# Designing a minibinder for nitrogen regulatory protein P-II

Our target is nitrogen regulatory protein P-II from Pseudomonadota: MTTPATKISIVAERFLLPQIERVLEAERVSGYSIFPGGGKGAHGIHPVDGASLVREFSIVKLEAVILDRPAAERIAEALARESFQRHSGIVWLESVEVVRAEKF

Our starting binder is: GVDFWENEALLKQLVSLAKAKAEELLGKKIKEPLIYIRQYKDKDGNIMALVVVYPDKNSEEDYNFAILTYKFDEKTGKFTLVEDDYYTNN

Computed backbone of the complex, before any changes:
Amino acid sequence: MTTPATKISIVAERFLLPQIERVLEAERVSGYSIFPGGGKGAHGIHPVDGASLVREFSIVKLEAVILDRPAAERIAEALARESFQRHSGIVWLESVEVVRAEKF
Amino acid sequence: GVDFWENEALLKQLVSLAKAKAEELLGKKIKEPLIYIRQYKDKDGNIMALVVVYPDKNSEEDYNFAILTYKFDEKTGKFTLVEDDYYTNN
Repeated sequence: MTTPATKISIVAERFLLPQIERVLEAERVSGYSIFPGGGKGAHGIHPVDGASLVREFSIVKLEAVILDRPAAERIAEALARESFQRHSGIVWLESVEVVRAEKF
Repeated sequence: GVDFWENEALLKQLVSLAKAKAEELLGKKIKEPLIYIRQYKDKDGNIMALVVVYPDKNSEEDYNFAILTYKFDEKTGKFTLVEDDYYTNN
């Protein structure tokens, strides 16, 4: 049996995670997955002063399945308005069907 | 133009400044940070650096970091902090 839902997908600078998570949690999102972005910056990883590691980019992808479509829309609007104005980020929504496993 | 990544002295200056400021903002000594740097130009054409400092290279997912914005002065070769912020999981 499948249930209609909305998948929210977010690609953003890694340091935006705390505020993205606060927006999701305010709408009572029950769970989400975070995937590290695989981009290698043009300059890679640089050791500096023997102890500091320096990189050019850190991007992540976050995905969540949300049953309440209006909540997903509020999250997307809030992120676009509040988090992505000064920093790189994109959010989109997809209609999906969720399959639930039955425990026996 | 200038490219911080091709100038070791500029990278060292920026890392030293960012590490010291992050210690101040986060209230702790930083030994082995992971530091993200992005060079960009603002709307006025100023050469800028966005710097994110994670105090421990093995714990960047701890939500404990500083976010620093520097303006680079081509005449003096120096970075000036113009904006700072931080996040801690307190």

Every structure and binding effect we discuss is a computed prediction, presumably a reasonable guess, but never a measurement.

## 1. L34Y + Y63N

Let's begin with binder Leu34, a strand residue resting on target Leu53 and Arg55. Binder Tyr63, in a loop, touches target Leu17 and Pro18 and hydrogen-bonds to Glu21. Following L34Y + Y63N, the binder is predicted to bind far more strongly.

The pose shifts. Tyr34 meets target Ile45 and Ser52, Asn63 keeps only Pro18, and binder Trp5 and Leu11 reach target Leu53. Burying that leucine differently may help, though we can't credit either mutation alone. This variant becomes the parent sequence, our best so far.

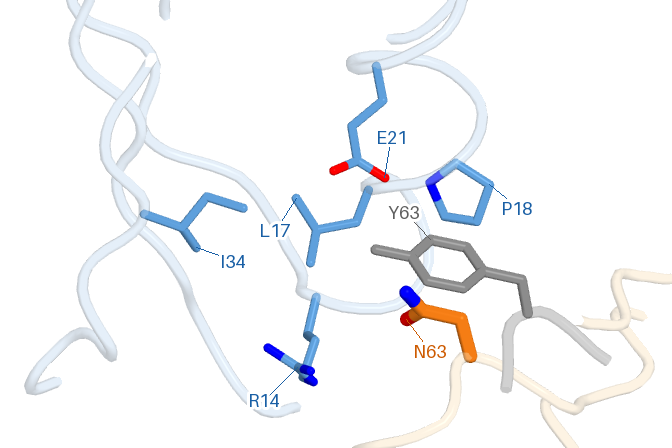
Y63N near target Arg14, Leu17, Pro18 and Glu21, with the old side chain gray, the new one orange and target residues blue. Only one of the repeated predictions is pictured each time, with dashes for its possible hydrogen bonds; the text counts only contacts that most of the models share.

## 2. E8D + E83W

Binder Glu8, in the first helix, hydrogen-bonds to target His46, while Glu83, on the last strand, forms a salt bridge with target Arg86. The binder bearing E8D + E83W is expected to engage about as tightly as the parent sequence.

The shorter Asp8 hardly reaches His46, and Trp83 lies against Arg86. Neither polar link seems essential. We keep the parent sequence.

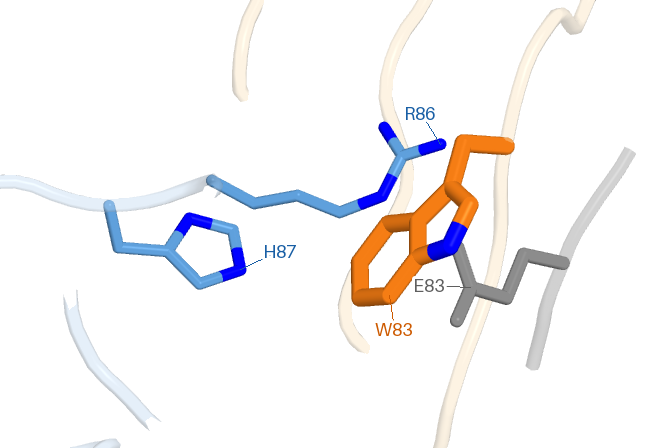
E83W beside target Arg86 and His87.

## 3. E8K + E83Q

Now the same glutamates, partners of target His46 and Arg86, become lysine and glutamine. Compared with the parent sequence, E8K + E83Q produces roughly equivalent predicted binding.

Lys8 finds no lasting partner, and Gln83 only grazes Arg86. Perhaps water competes for these polar groups, making their pairings worth little. Neither mutation is kept.

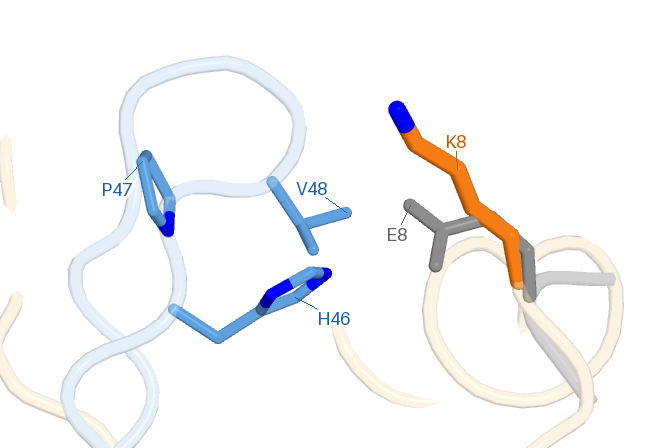
E8K near target His46, Pro47 and Val48.

## 4. D3E + I37T

Binder Asp3, in a loop, only brushes target Arg55. Ile37, on the first strand, leans on target Leu53 and shares a backbone hydrogen bond with Val54. With D3E + I37T, predicted affinity falls sharply.

Glu3 has no stable contact. Thr37 preserves the backbone bond but loses Leu53, so I suspect this smaller, polar side chain leaves the leucine poorly covered. We discard the pair.

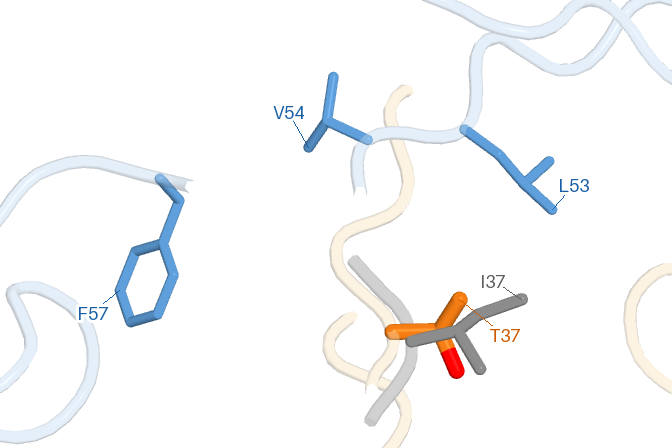
I37T with target Leu53, Val54 and Phe57.

## 5. Y34L + F65L

Binder Tyr34 touches target Ile45 and Ser52, and Phe65, on the third strand, touches target Phe15 and Pro18. Following Y34L + F65L, the modelled binding is far weaker.

The pose moves, Leu34 returns to target Leu53 and Arg55, and binder Trp5 and Leu11 release Leu53. Leu65 retains only Phe15. Several starting contacts reappear, suggesting that Tyr34 supports the newer pose, though F65L may contribute. The parent sequence stands.

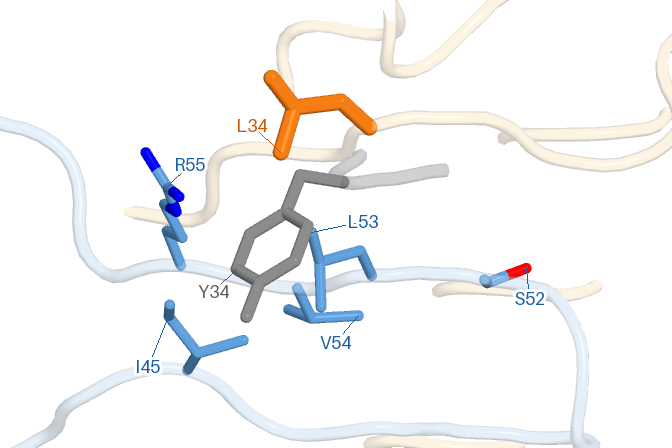
Y34L among target Ile45, Ser52, Leu53, Val54 and Arg55.

## 6. E32K + Y87F

Binder Glu32, in a loop, skims target Gly50. Tyr87, on the last strand, contacts target Pro18 and Arg22 and hydrogen-bonds to that arginine. The binder bearing E32K + Y87F is predicted to hold about as tightly as the parent sequence.

Lys32 remains peripheral, and Phe87 keeps both neighbors without the hydrogen bond. The hydroxyl appears dispensable, but we adopt neither mutation.

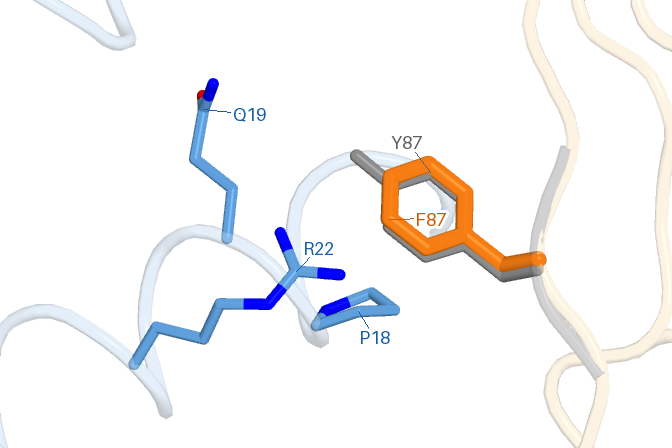
Y87F beside target Pro18, Gln19 and Arg22.

## 7. L11F + I35L

Binder Leu11, in the first helix, meets target Leu53. Ile35 touches target Ala51 and Leu53 while its backbone pairs with Ser52 and Val54. Against the parent sequence, L11F + I35L produces much looser computed binding.

Phe11 adds target Val48, but binder Val15 loses Val48 and Ala51, and Leu35 keeps only the backbone bonds. Both replacements are hydrophobic, so shape is the likely problem. We leave them behind.

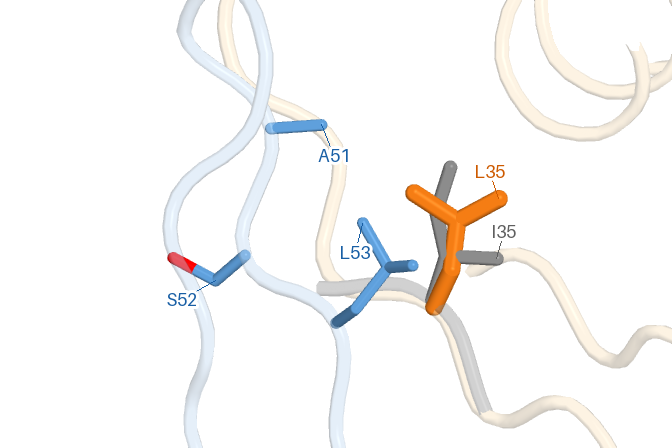
I35L alongside target Ala51, Ser52 and Leu53.

## 8. L11F + Y34N

Here we replace binder Leu11, against target Leu53, together with Tyr34, against target Ile45 and Ser52. For L11F + Y34N, predicted affinity goes down.

Asn34 scarcely reaches Ser52. Phe11 again touches target Val48 and Leu53, and again binder Val15 loses Val48 and Ala51. That repetition suggests the ring crowds out its helix neighbor. The parent sequence stays.

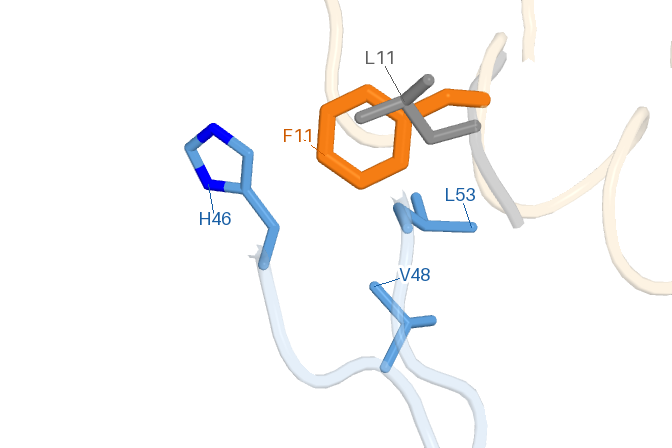
L11F near target His46, Val48 and Leu53.

## 9. E60Q + E83H

Binder Glu60, in the second helix, lies against target Arg14, bonds to it through the backbone, and hydrogen-bonds to target Ser58. Glu83 pairs with target Arg86. Following E60Q + E83H, predicted binding is about as strong as before.

Gln60 hydrogen-bonds to Arg14, and His83 to Arg86. Neutral polar groups apparently suffice for these arginines. We carry neither forward.

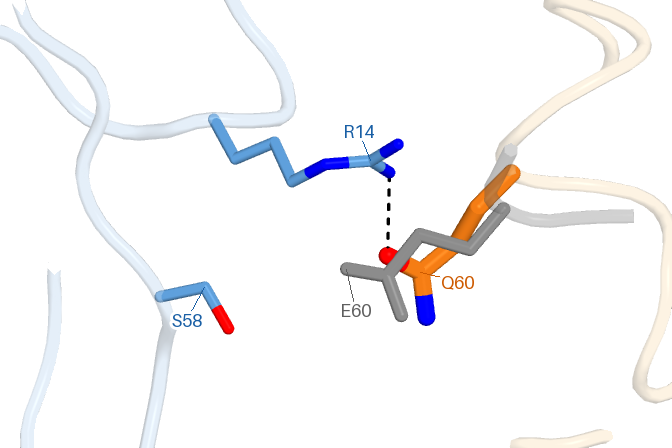
E60Q with target Arg14 and Ser58.

## 10. E8N + K12R

Back in the first helix, binder Glu8 bonds to target His46, while Lys12 contacts target Val48 and forms a salt bridge with Asp49. The binder bearing E8N + K12R is expected to engage far less tightly than the parent sequence.

No reliable pose emerges, so we have no new contacts to read. Position 8 has tolerated other replacements, which casts suspicion on Arg12 despite its conserved charge. We reject the variant.

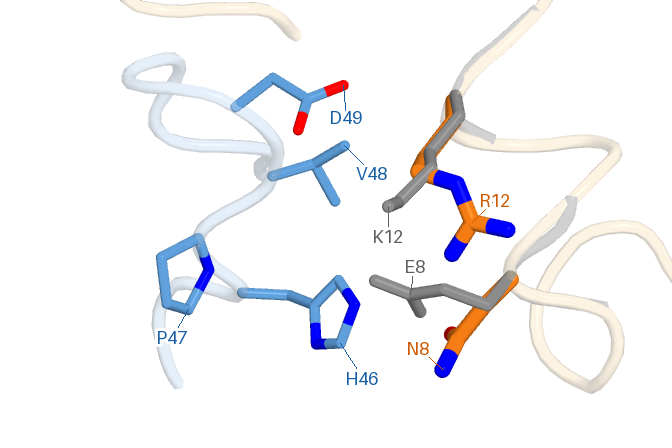
E8N + K12R, laid onto the parent sequence's pose, near target His46, Pro47, Val48 and Asp49.

## 11. E60Y + N63M

Binder Glu60 engages target Arg14 and Ser58, and Asn63 sits against target Pro18. Relative to the parent sequence, E60Y + N63M produces far looser predicted binding.

Tyr60 retains only the backbone bond to Arg14, while Met63 touches Leu17 and Pro18. The extra nonpolar contact may not repay the lost polar fit. Both mutations are dropped.

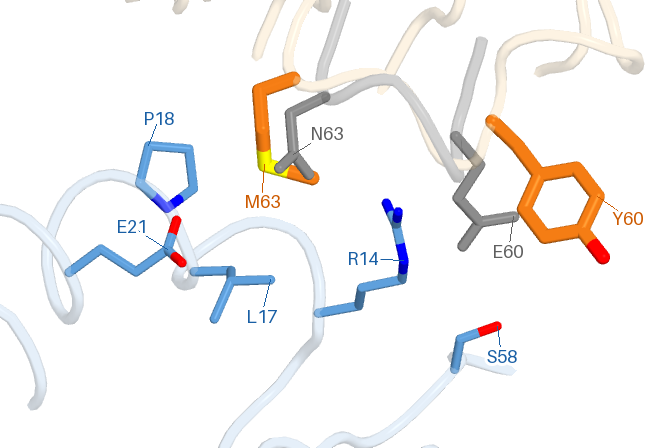
E60Y + N63M around target Arg14, Leu17, Pro18, Glu21 and Ser58.

## 12. W5E + I67M

Binder Trp5, in a loop, spreads over target Leu53, Val54 and Arg55. Ile67, on the third strand, meets target Phe15. With W5E + I67M, computed affinity drops steeply.

Met67 still touches Phe15. Glu5 gains a salt bridge with Arg55 but abandons Leu53 and Val54, and that charge pair probably can't replace a broad aromatic cover. We stay with the parent sequence.

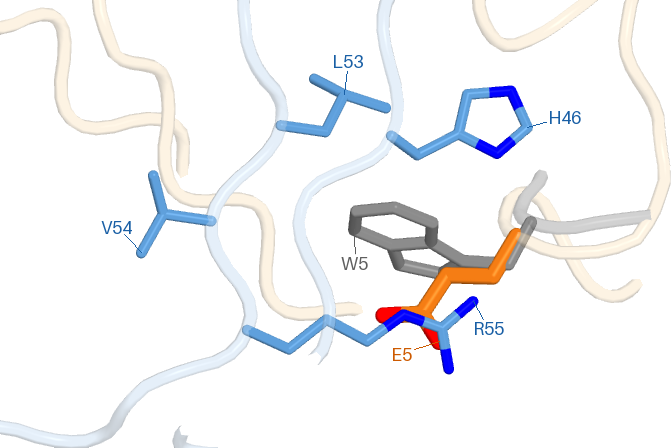
W5E near target His46, Leu53, Val54 and Arg55.

## 13. E60Q + E61L

Binder Glu60 contacts target Arg14 and Ser58, while its helix neighbor Glu61 only grazes Arg14. Following E60Q + E61L, the binder is predicted to bind far more weakly.

Both new residues make backbone hydrogen bonds to Arg14, and the Ser58 link disappears. Since E60Q was tolerated earlier, I suspect Leu61, or the removal of both negative charges beside an arginine. Neither is retained.

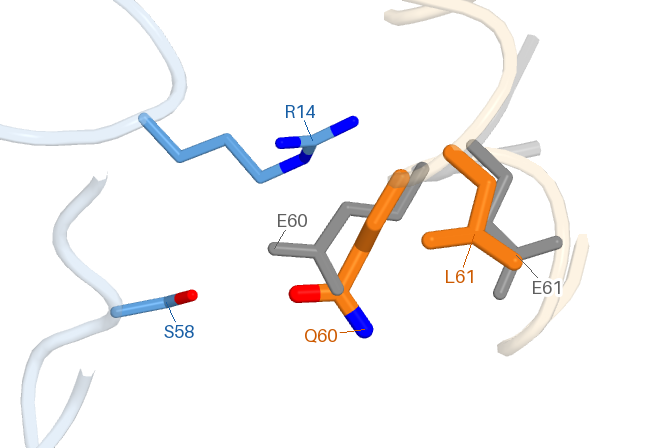
E60Q + E61L beside target Arg14 and Ser58.

## 14. W5Q + K12N

Binder Trp5 covers target Leu53, Val54 and Arg55, and Lys12 reaches target Val48 and Asp49. The binder bearing W5Q + K12N is modelled as engaging much less tightly than the parent sequence.

The prediction settles on no trustworthy pose. Losing the ring, the charge or both could be responsible, and each position has now appeared in another damaging pair. We set this variant aside.

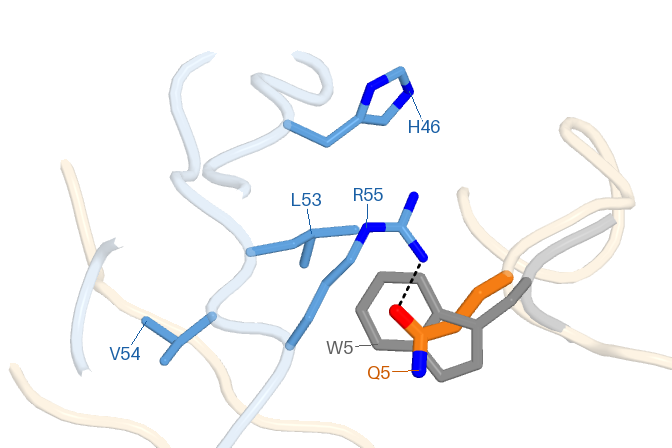
W5Q near target His46, Leu53, Val54 and Arg55.

## 15. E60I + E83P

Consider again binder Glu60, against target Arg14 and Ser58, and Glu83, paired with target Arg86. Compared with the parent sequence, E60I + E83P produces far looser predicted binding.

The placement is too uncertain to interpret. Isoleucine has no polar side chain, and proline lacks the backbone hydrogen that strands use for pairing, so either might be at fault. The parent sequence remains.

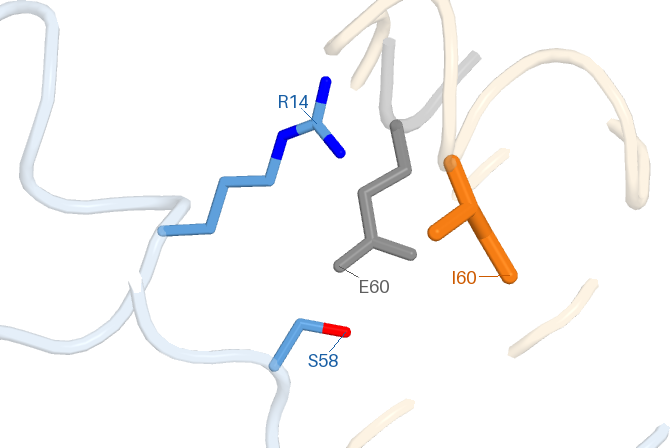
E60I near target Arg14 and Ser58.

## 16. K31L + Y36F

Binder Lys31, in a loop, brushes target Gly50. Tyr36, on the first strand, lies along target Val54, Glu56 and Phe57 and hydrogen-bonds to Ser58. For K31L + Y36F, predicted affinity is essentially flat.

Leu31 stays marginal, and Phe36 preserves the packing without the Ser58 bond. That bond seems optional. We keep neither mutation.

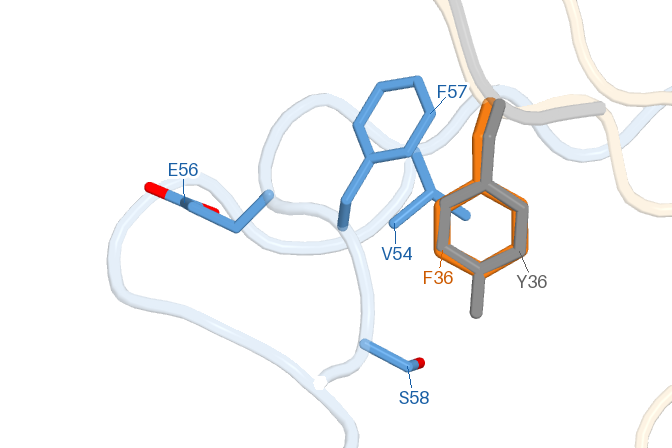
Y36F along target Val54, Glu56, Phe57 and Ser58.

## 17. Y36K + F65Q

Binder Tyr36 contacts target Val54, Glu56, Phe57 and Ser58, while Phe65 rests on target Phe15 and Pro18. Following Y36K + F65Q, the binder is predicted to bind more strongly.

Lys36 keeps Val54, Phe57 and the Ser58 bond. Gln65 touches Phe15 and hydrogen-bonds to its backbone, and binder Glu61 and Asn63 gain backbone-mediated bonds to target Arg14. This polar network plausibly outweighs the packing that binder Ile35 loses, though we can't separate the two mutations. We adopt both.

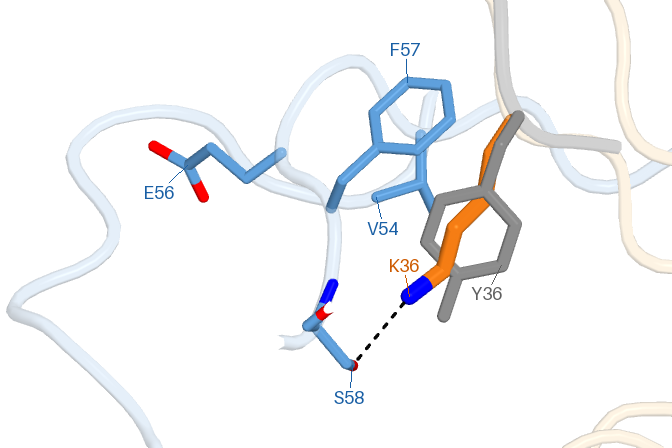
Y36K along target Val54, Glu56, Phe57 and Ser58.

## What this target wants

Our best design carries L34Y + Y36K + Y63N + F65Q and is predicted to bind far more strongly than the starting binder, with a confidently modelled interface.

Its sequence is: GVDFWENEALLKQLVSLAKAKAEELLGKKIKEPYIKIRQYKDKDGNIMALVVVYPDKNSEEDNNQAILTYKFDEKTGKFTLVEDDYYTNN

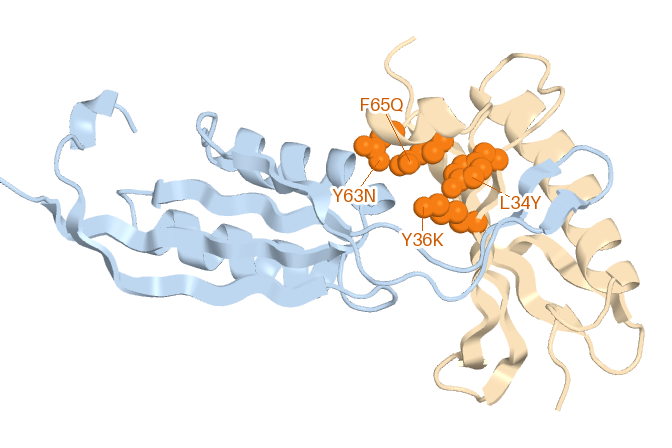
The final complex, with the target pale blue, the binder pale orange and side chains that differ from the start as orange spheres.

So what do the predictions favor? Remember that the mutations came in pairs, so these preferences are inferences. First, they favor backbone pairing of binder residues 33, 35 and 37 with target Ser52 and Val54, supported by tyrosine at 34 and isoleucines at 35 and 37. Around target Val48 and Leu53, they favor well-fitted hydrophobic side chains from binder Trp5, Leu11 and Val15, with Lys12 reaching toward target Asp49.

Second, they favor polar partners around target Arg14 and the Phe15 backbone: binder Glu60, Glu61, Asn63 and Gln65. Nearby, binder Leu50, Val52 and Ile67 cover target Phe15, Lys36 lies against target Phe57, and Arg38 pairs with target Glu13.

Binder positions 8, 31, 32, 83 and 87 tolerate some substitutions without predicted gain, although the variants containing Asn8 or Pro83 fare badly. Above all, the predictions argue against shrinking Trp5, Tyr34 or Ile37, enlarging Leu11, replacing Lys12, or putting hydrophobic side chains at 60 and 61.